Fitting a helical minibinder to a Deinococcus response regulator

The site on this Deinococcus response regulator posed a problem of mixed chemistry. Aromatic and aliphatic side chains, which favor burial, lay among charged groups and backbone atoms that need water or a polar partner. The binder, a 63-residue minibinder with two helices, had to accommodate both. All structures and outcomes here were computed, and none rests on a binding measurement.

Target sequence: MLMRMAEALYWSPSQTRALRWGAYLHDIGKIAIPDVVLLKPGALDAGEWAVMRSHVSEGLHFVAALGFLPATALEVVRDHHERWNGQGYPAGKVGCEISLAGRLFALCDVYDALTSKRPYKAAWTAEAALCEIAGQAGRHFDPVLTGVFVELLACETGRLD

Starting binder: MISFRDLVSYQLIFFRIALIALREIRAFGEANHLFRDGERRSLDRLIRKVEEQIERLERIEAQ

A model of the two together, with the target as the first chain:
Amino acid sequence: MLMRMAEALYWSPSQTRALRWGAYLHDIGKIAIPDVVLLKPGALDAGEWAVMRSHVSEGLHFVAALGFLPATALEVVRDHHERWNGQGYPAGKVGCEISLAGRLFALCDVYDALTSKRPYKAAWTAEAALCEIAGQAGRHFDPVLTGVFVELLACETGRLD
Amino acid sequence: MISFRDLVSYQLIFFRIALIALREIRAFGEANHLFRDGERRSLDRLIRKVEEQIERLERIEAQ
């Protein structure tokens, strides 16, 4: 899904590769999270959440150490928990303060999470996931990019060869 | 209530995907002569840490 969003926005092959690298590495900072937190099956308390949220800064530390990585890859790692309405972390960025790469990734990441079988939920239908994502336009997600995302997925079932 | 095994399997998926990207980045940096000042060594250490994490989680999953 992420690659199709990049194509719709006319991203170059090199920008698209950087976006994919950022997407695959977005949670790399979890390597620094202790197993007692990472593998806790129950709810995390406030202190444990602070440890878990540090995966953003830890991940950025690892990725930024490679000077040749394009900014797009770093932007995904840095921004993937920011929310359009400013209620995200680590910086609490609002609107377009969040990188375009981070805003694109957030849609695709949540769609994948909703439509995949996860430890705490069954997989949703694509239609149910799109309804939820559209309902978060202007809150969790960039409202313009949400519109593009919904249109792309609606065309999937109607695609003519 | 989430099962412990399902949580371990979930974390494994992420680390395996991360390893794919790290190996691609290593190959790209080598092929294009982009590494500077110990960056290759730092990337190799990170790849080893991820490999060890995957092996550890696989052992836990098998229990």

Each round edited the best design so far, called the parent. Edits always refer to the binder, and target residues are marked as such.

Round 1. E24R reversed the charge of a first-helix glutamate that formed a salt bridge with target R20 and a hydrogen bond to target W21. Once it was made, the binder was predicted to grip the target more loosely than the parent did. R24 found no steady contact, probably because a cation could not replace the acid beside target R20. The starting design remained the parent.

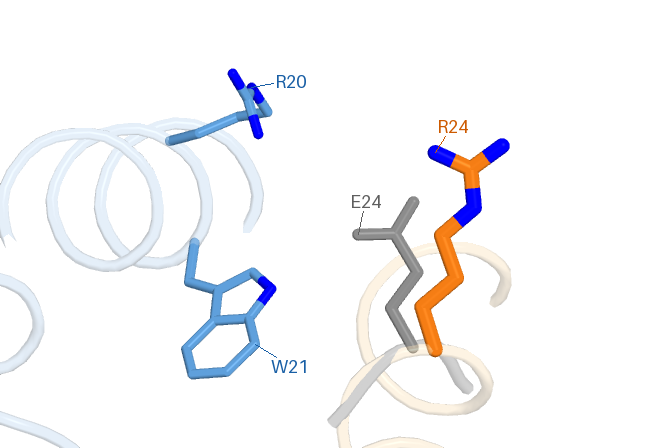
E24R near target R20 and W21, with the old side chain gray, the new one orange and target residues blue. Here and below, any dashes link polar atoms that lie close in one sampled model; some don't hold up in repeat predictions, and the text doesn't count them.

Round 2. E24L, F28L, L34A and L46V were combined. Besides the polar contacts of E24, these positions had covered target R17 and W21 (F28), F68 (loop residue L34) and F62 (second-helix L46). The variant was expected to bind far less avidly than the parent. L24 made no steady contact and L28 reached only target W21, while A34 and V46 kept their partners. Losing the acid again plausibly contributed, alongside three smaller hydrophobic side chains.

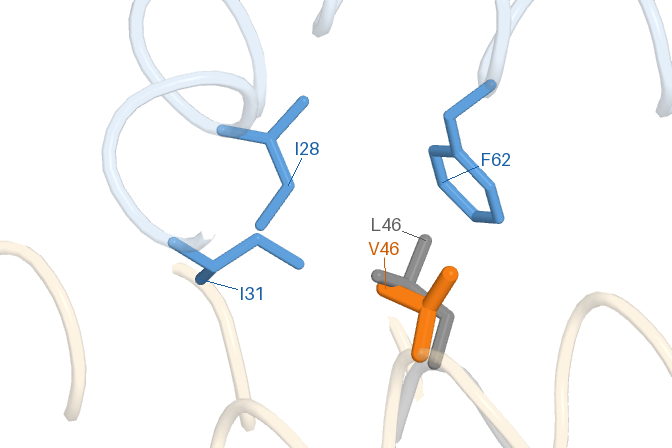
L46V with target I28, I31 and F62.

Round 3. Y10L, I17D, F28M and Q53D came next. Y10 had hydrogen-bonded to target R118 and lain against P119; I17 had touched target Y24, F28 target R17 and W21, and Q53 target I31. Basically, the set moved predicted binding nowhere, and the parent stayed. L10 switched to target Y120, D17 stayed on target Y24, M28 met target W21 and F68, and D53 only grazed target I31. The bond to target R118 looked dispensable, unless opposing effects had cancelled.

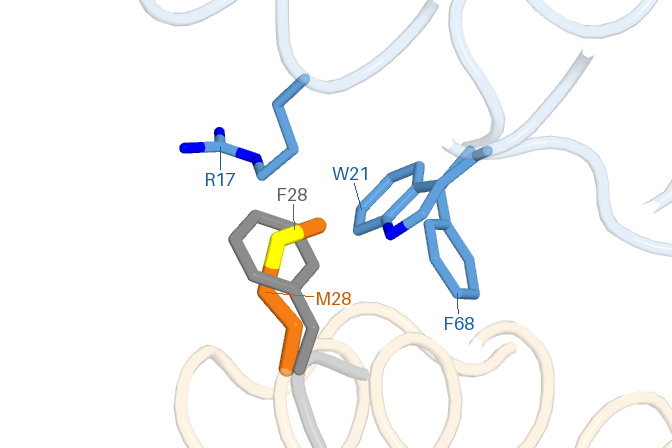
F28M with target R17, W21 and F68.

Round 4. S42Y enlarged a second-helix serine that had no steady target contact. The predicted effect was stronger binding, and this variant became the parent. Y42 lay against target A65 and L66 and hydrogen-bonded to the backbone of target F62. Elsewhere, binder A18 gained a backbone hydrogen bond with target Y24, and binder A18 and L22 both reached target I28. Tyrosine probably suited this spot because its ring covered nonpolar surface while its hydroxyl could satisfy a backbone group.

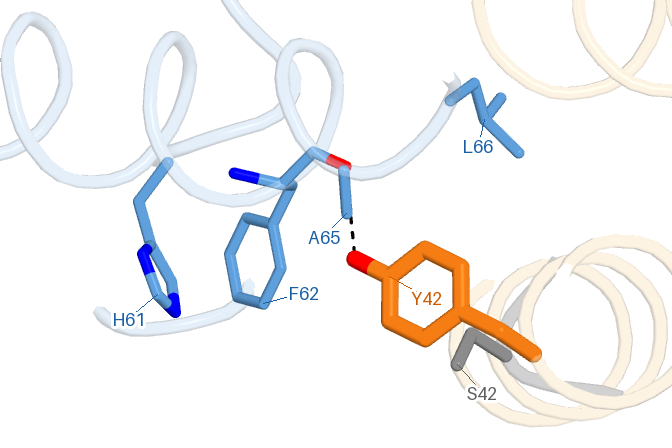
S42Y with target H61, F62, A65 and L66.

Round 5. F4N replaced a ring that had rested on target L39, near the start of the first helix. Following the edit, modelled binding was essentially unaltered, and it was not kept. N4 hardly reached that leucine. Binder L7, V8 and L57 also covered it in the parent, which may have made the ring redundant.

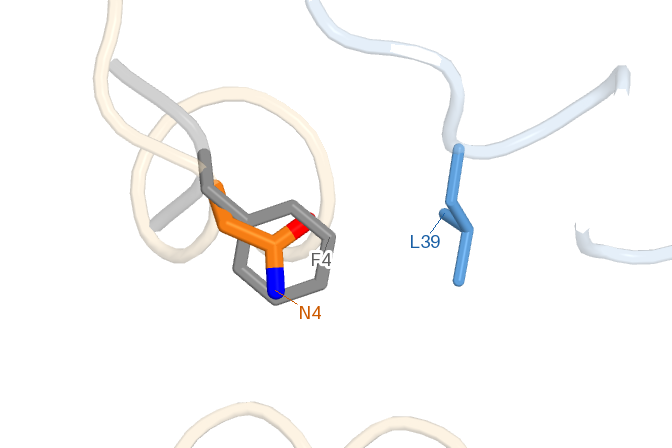
F4N with target L39.

Round 6. Y10I, Q11N, I17K and Q53S were made together. Y10 had engaged target R118 and P119, Q11 had hydrogen-bonded to target K30 and the backbone of L38, I17 had touched target Y24, and Q53 had grazed target L38. The variant gave a predicted affinity gain and became the parent. I10 settled on target Y120, as did binder D6. N11 touched target L38 without the old hydrogen bonds, K17 stayed on target Y24, and S53 skimmed target I31. Binder V50 also gained target I28. Better nonpolar packing may have outweighed the lost polar bonds, but no single edit could be credited.

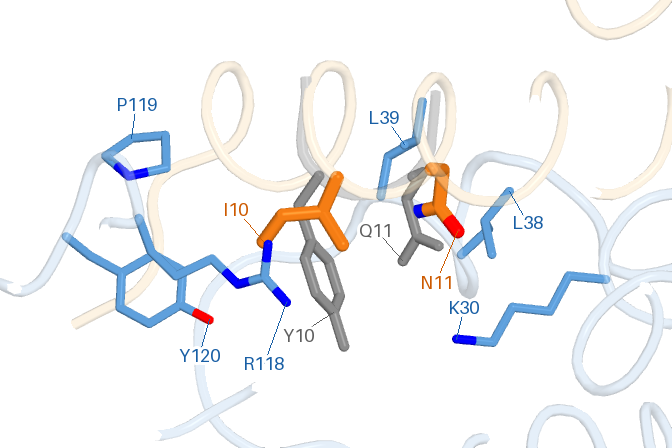
Q11N and Y10I with target K30, L38, L39, R118, P119 and Y120.

Round 7. K49R altered a second-helix lysine that had only brushed target I31 and F62. With arginine there, the binder was expected to hold on about as tightly as the parent, which was retained. R49 made fuller contact with both residues, so extra contact alone did not guarantee a benefit.

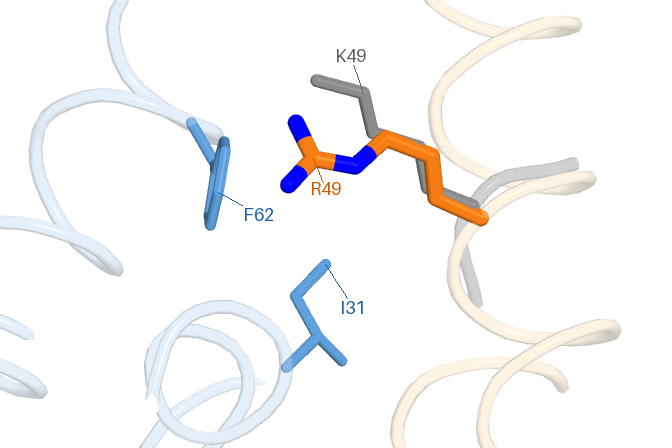
K49R with target I31 and F62.

Round 8. V8Y, I10D, F15V and F28W ran along the first helix. V8 had touched target L39, I10 target Y120, F15 target K30 and I31, and F28 target R17 and W21. This variant was predicted to bind less avidly than the parent. The pose shifted, and Y8, D10 and V15 were left with only glancing contacts. W28 added target F68 and P70, but binder I2 and D6 lost target Y120. Thinner packing along the early part of the helix probably outweighed the larger ring's reach.

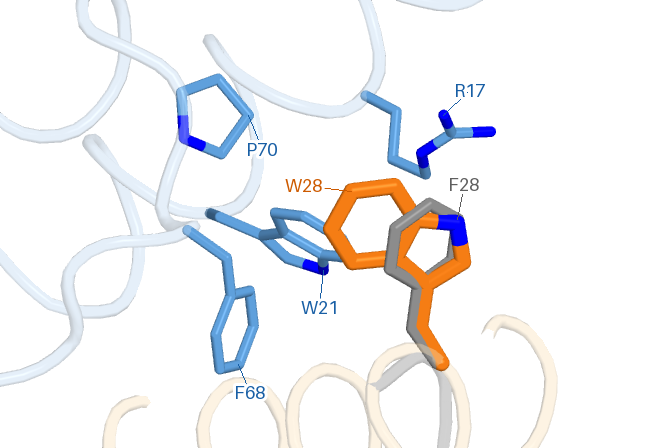
F28W with target R17, W21, F68 and P70.

Round 9. V8K, L22I, I25F and G29F were combined. V8 had covered target L39, L22 target L25 and I28, and I25 target W21, F68 and L69; G29 had barely reached target F68. Together the edits pushed predicted binding sharply downward. K8 nearly let go and I22 lost target I28. F25 kept the old partners and F29 pressed on target F68, while binder L34 lost that residue and E39 lost its backbone bond to target G67. The two new rings may have crowded this corner.

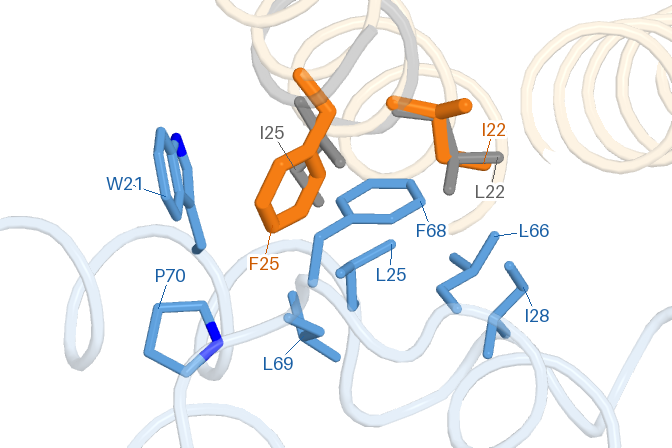
I25F and L22I with target W21, L25, I28, L66, F68, L69 and P70.

Round 10. G29A, L34F, L46M and R56I followed. G29 and L34 had bordered target F68, L46 had lain on target I28 and F62, and R56 had formed a salt bridge with target D35. The computed effect was weaker binding. A29 and F34 both touched target F68, but M46 kept only target F62, and I56 had no steady partner. Binder A18 and L22 also left target I28, and A18 lost its backbone bond. Either the loosened center or the missing salt bridge could have been responsible.

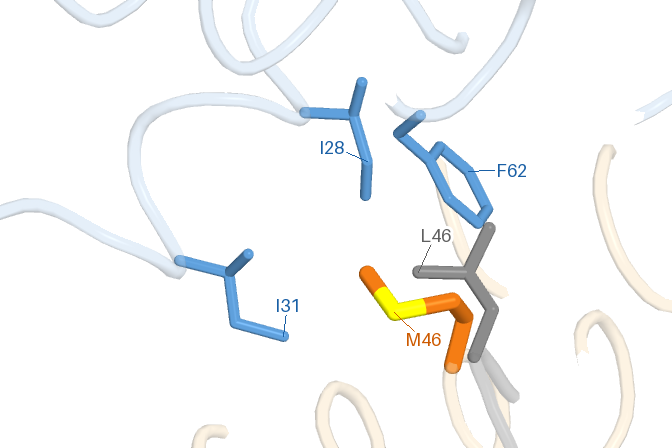
L46M with target I28, I31 and F62.

Round 11. I10W, N11W, L46G and L57I changed residues that had touched, respectively, target Y120, L38, the I28 and F62 pair, and L39. Following these edits, computed binding was greatly reduced. W10 moved to target R118, and W11 met target K30 and L38, bonding to the latter's backbone. G46 scarcely reached target F62, and I57 lost contact. Glycine probably left a gap and destabilized the second helix, which the added rings did not offset.

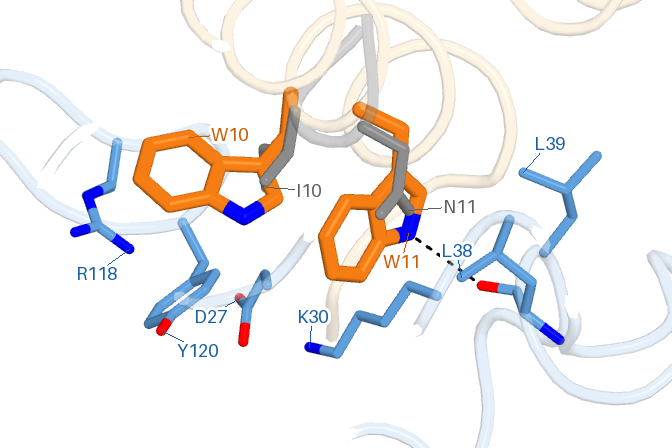
N11W and I10W with target D27, K30, L38, L39, R118 and Y120.

Round 12. I2P, F4Y, E39R and R56H were tested together. I2 had touched target Y120 and F4 target L39. E39 had lain on target L66 and bonded to the G67 backbone, while R56 had paired with target D35. Predicted affinity came out level with the parent, which stayed. P2 and Y4 kept their partners, R39 bonded to the backbone of target A65, and H56 hydrogen-bonded to target D35. Substitute polar bonds apparently sufficed.

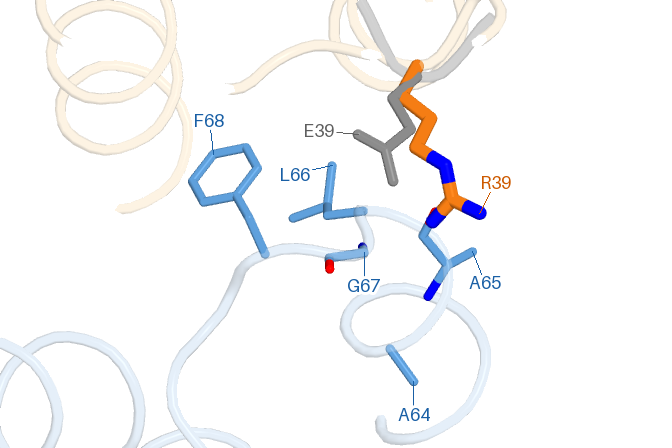
E39R with target A64, A65, L66, G67 and F68.

Round 13. I2P was made alone, in the N-terminal loop where isoleucine had touched target Y120. Once it was made, the modelled grip was about as tight as the parent's, and the edit was not kept. P2 preserved the contact, presumably because proline offered a nonpolar surface and had no helix to disrupt there.

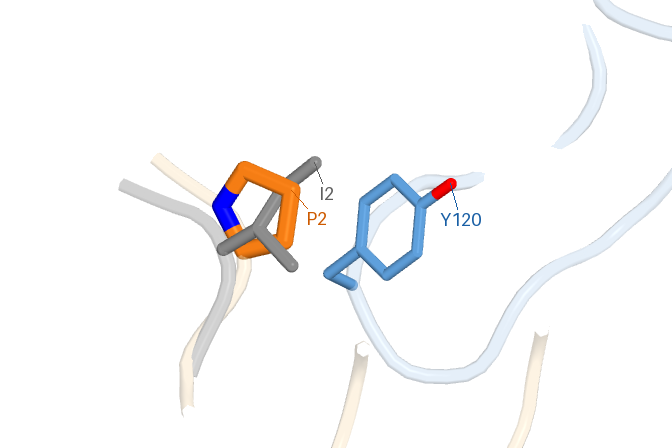
I2P with target Y120.

Round 14. I2M, D6N, K17E and A21P were combined. I2 and D6 had touched target Y120, K17 target Y24, and A21 target Y24 and L25. The variant was predicted to bind much less avidly than the parent. M2 held its contact, N6 and E17 barely held theirs, and P21 added target W21. Binder A18 lost its backbone bond and its contact with target I28. Proline in mid-helix was the leading suspect, since it cannot donate a helical hydrogen bond and an acid at position 17 had been tolerated in round 3.

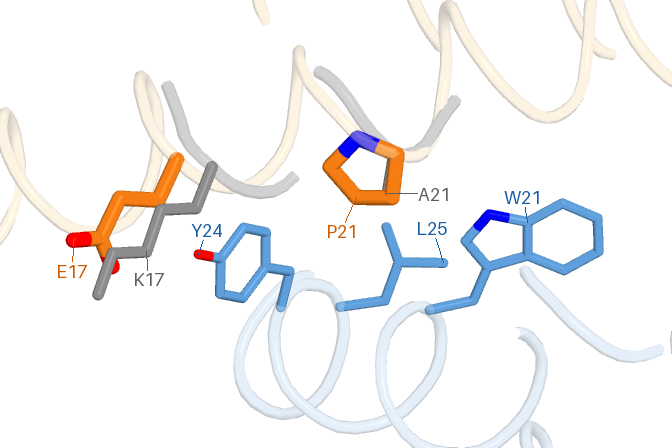
A21P and K17E with target W21, Y24 and L25.

Round 15. N11P, A18H, A21L and Y42F came next. N11 had touched target L38, and the alanines had sat against target Y24, with A18 also on target I28 and A21 on target L25. Y42 had bonded to the target F62 backbone. Basically, these edits drove predicted binding steeply downward. P11 made only faint contacts, H18 added target D27, L21 added target W21, and F42 lost the hydrogen bond. A helical proline, bulk at closely fitted positions and the missing hydroxyl were all plausible causes.

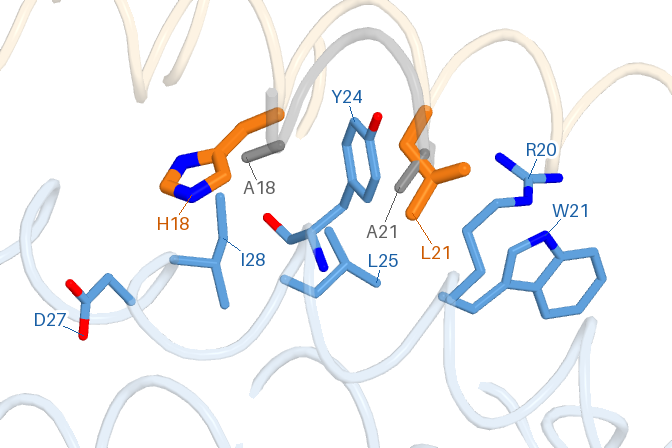
A21L and A18H with target R20, W21, Y24, L25, D27 and I28.

Round 16. V8M, F28L, G29L and L34I were made together. V8 had touched target L39, F28 target R17 and W21, and G29 (lightly) and L34 target F68. The expected effect was weaker binding. M8 kept its contact, but L28 lost target R17. L29 lay on target F68, while I34 and binder F35 no longer did. As in round 9, bulk at position 29 may have displaced the connecting loop.

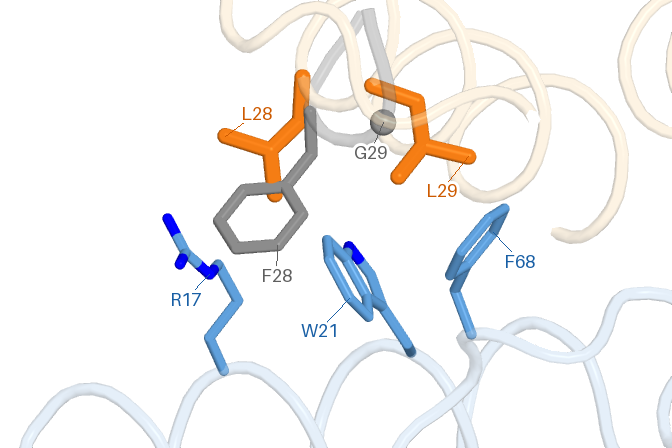
F28L and G29L with target R17, W21 and F68.

Round 17. L7D, I25L, E39K and V50M were combined. L7 had touched target L39 and K40, I25 target W21, F68 and L69, E39 target L66 and G67, and V50 target I28 and I31. Following the edits, predicted binding was about unaltered, and the parent stayed. L25 and M50 kept their positions' contacts, K39 bonded to the target A65 backbone, and D7 moved to target P119. Binder R5 gained bonds to the backbone of target V37, K40 and G42, perhaps compensating for packing lost near the N-terminus.

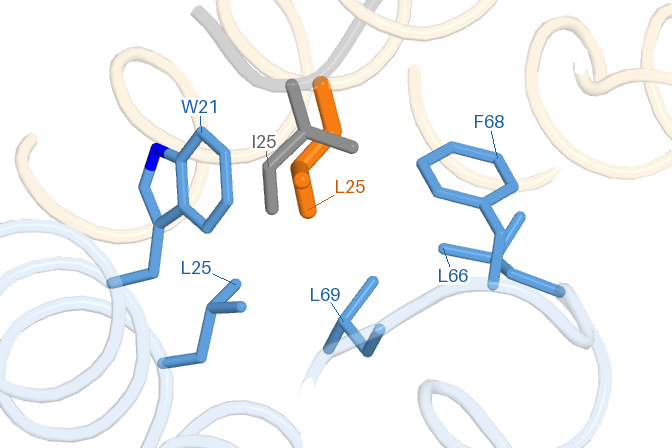
I25L with target W21, L25, L66, F68 and L69.

Round 18. M1K replaced the terminal methionine, which had touched target G42. The variant showed predicted affinity parity and was not kept. K1 had no steady contact, suggesting that the original one contributed little.

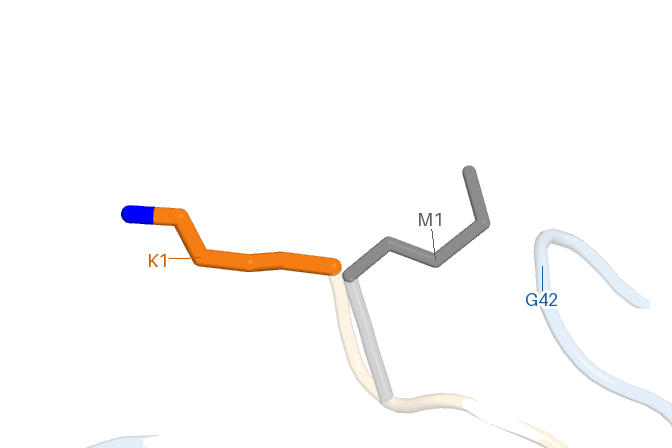
M1K with target G42.

The best design was that of round 6, carrying Y10I, Q11N, I17K, S42Y and Q53S. It was predicted to bind far better than the start, with a confidently modelled interface.

Final binder: MISFRDLVSINLIFFRKALIALREIRAFGEANHLFRDGERRYLDRLIRKVEESIERLERIEAQ

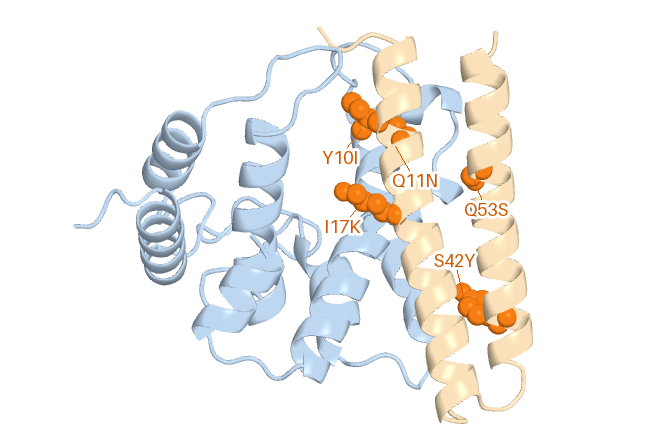
The final complex, with the target pale blue, the binder pale orange and side chains that differ from the start as orange spheres.

The predictions favored a nonpolar core with a few polar anchors. Single edits gave the clearest evidence: tyrosine at binder position 42, against target A65, L66 and the F62 backbone, and glutamate at 24, facing target R20 and W21.

Grouped edits suggested the rest. The favored binder kept alanine at 18 and 21 against target Y24, glycine at 29 beside target F68, and leucine at 22 and 46 around target I28. It had phenylalanine at 15 on target I31, a midsized aliphatic residue at 25, phenylalanine or methionine at 28 on target W21, and leucine at 34 on target F68. Position 10 suited isoleucine or leucine against target Y120, and 56 a hydrogen-bond donor for target D35. Positions 1, 2, 4, 39 and 49 tolerated the substitutions tried. The changes to avoid were loss of the acid at 24 and, less certainly, proline or glycine replacing helical contact residues and extra bulk at 18, 21 or 29.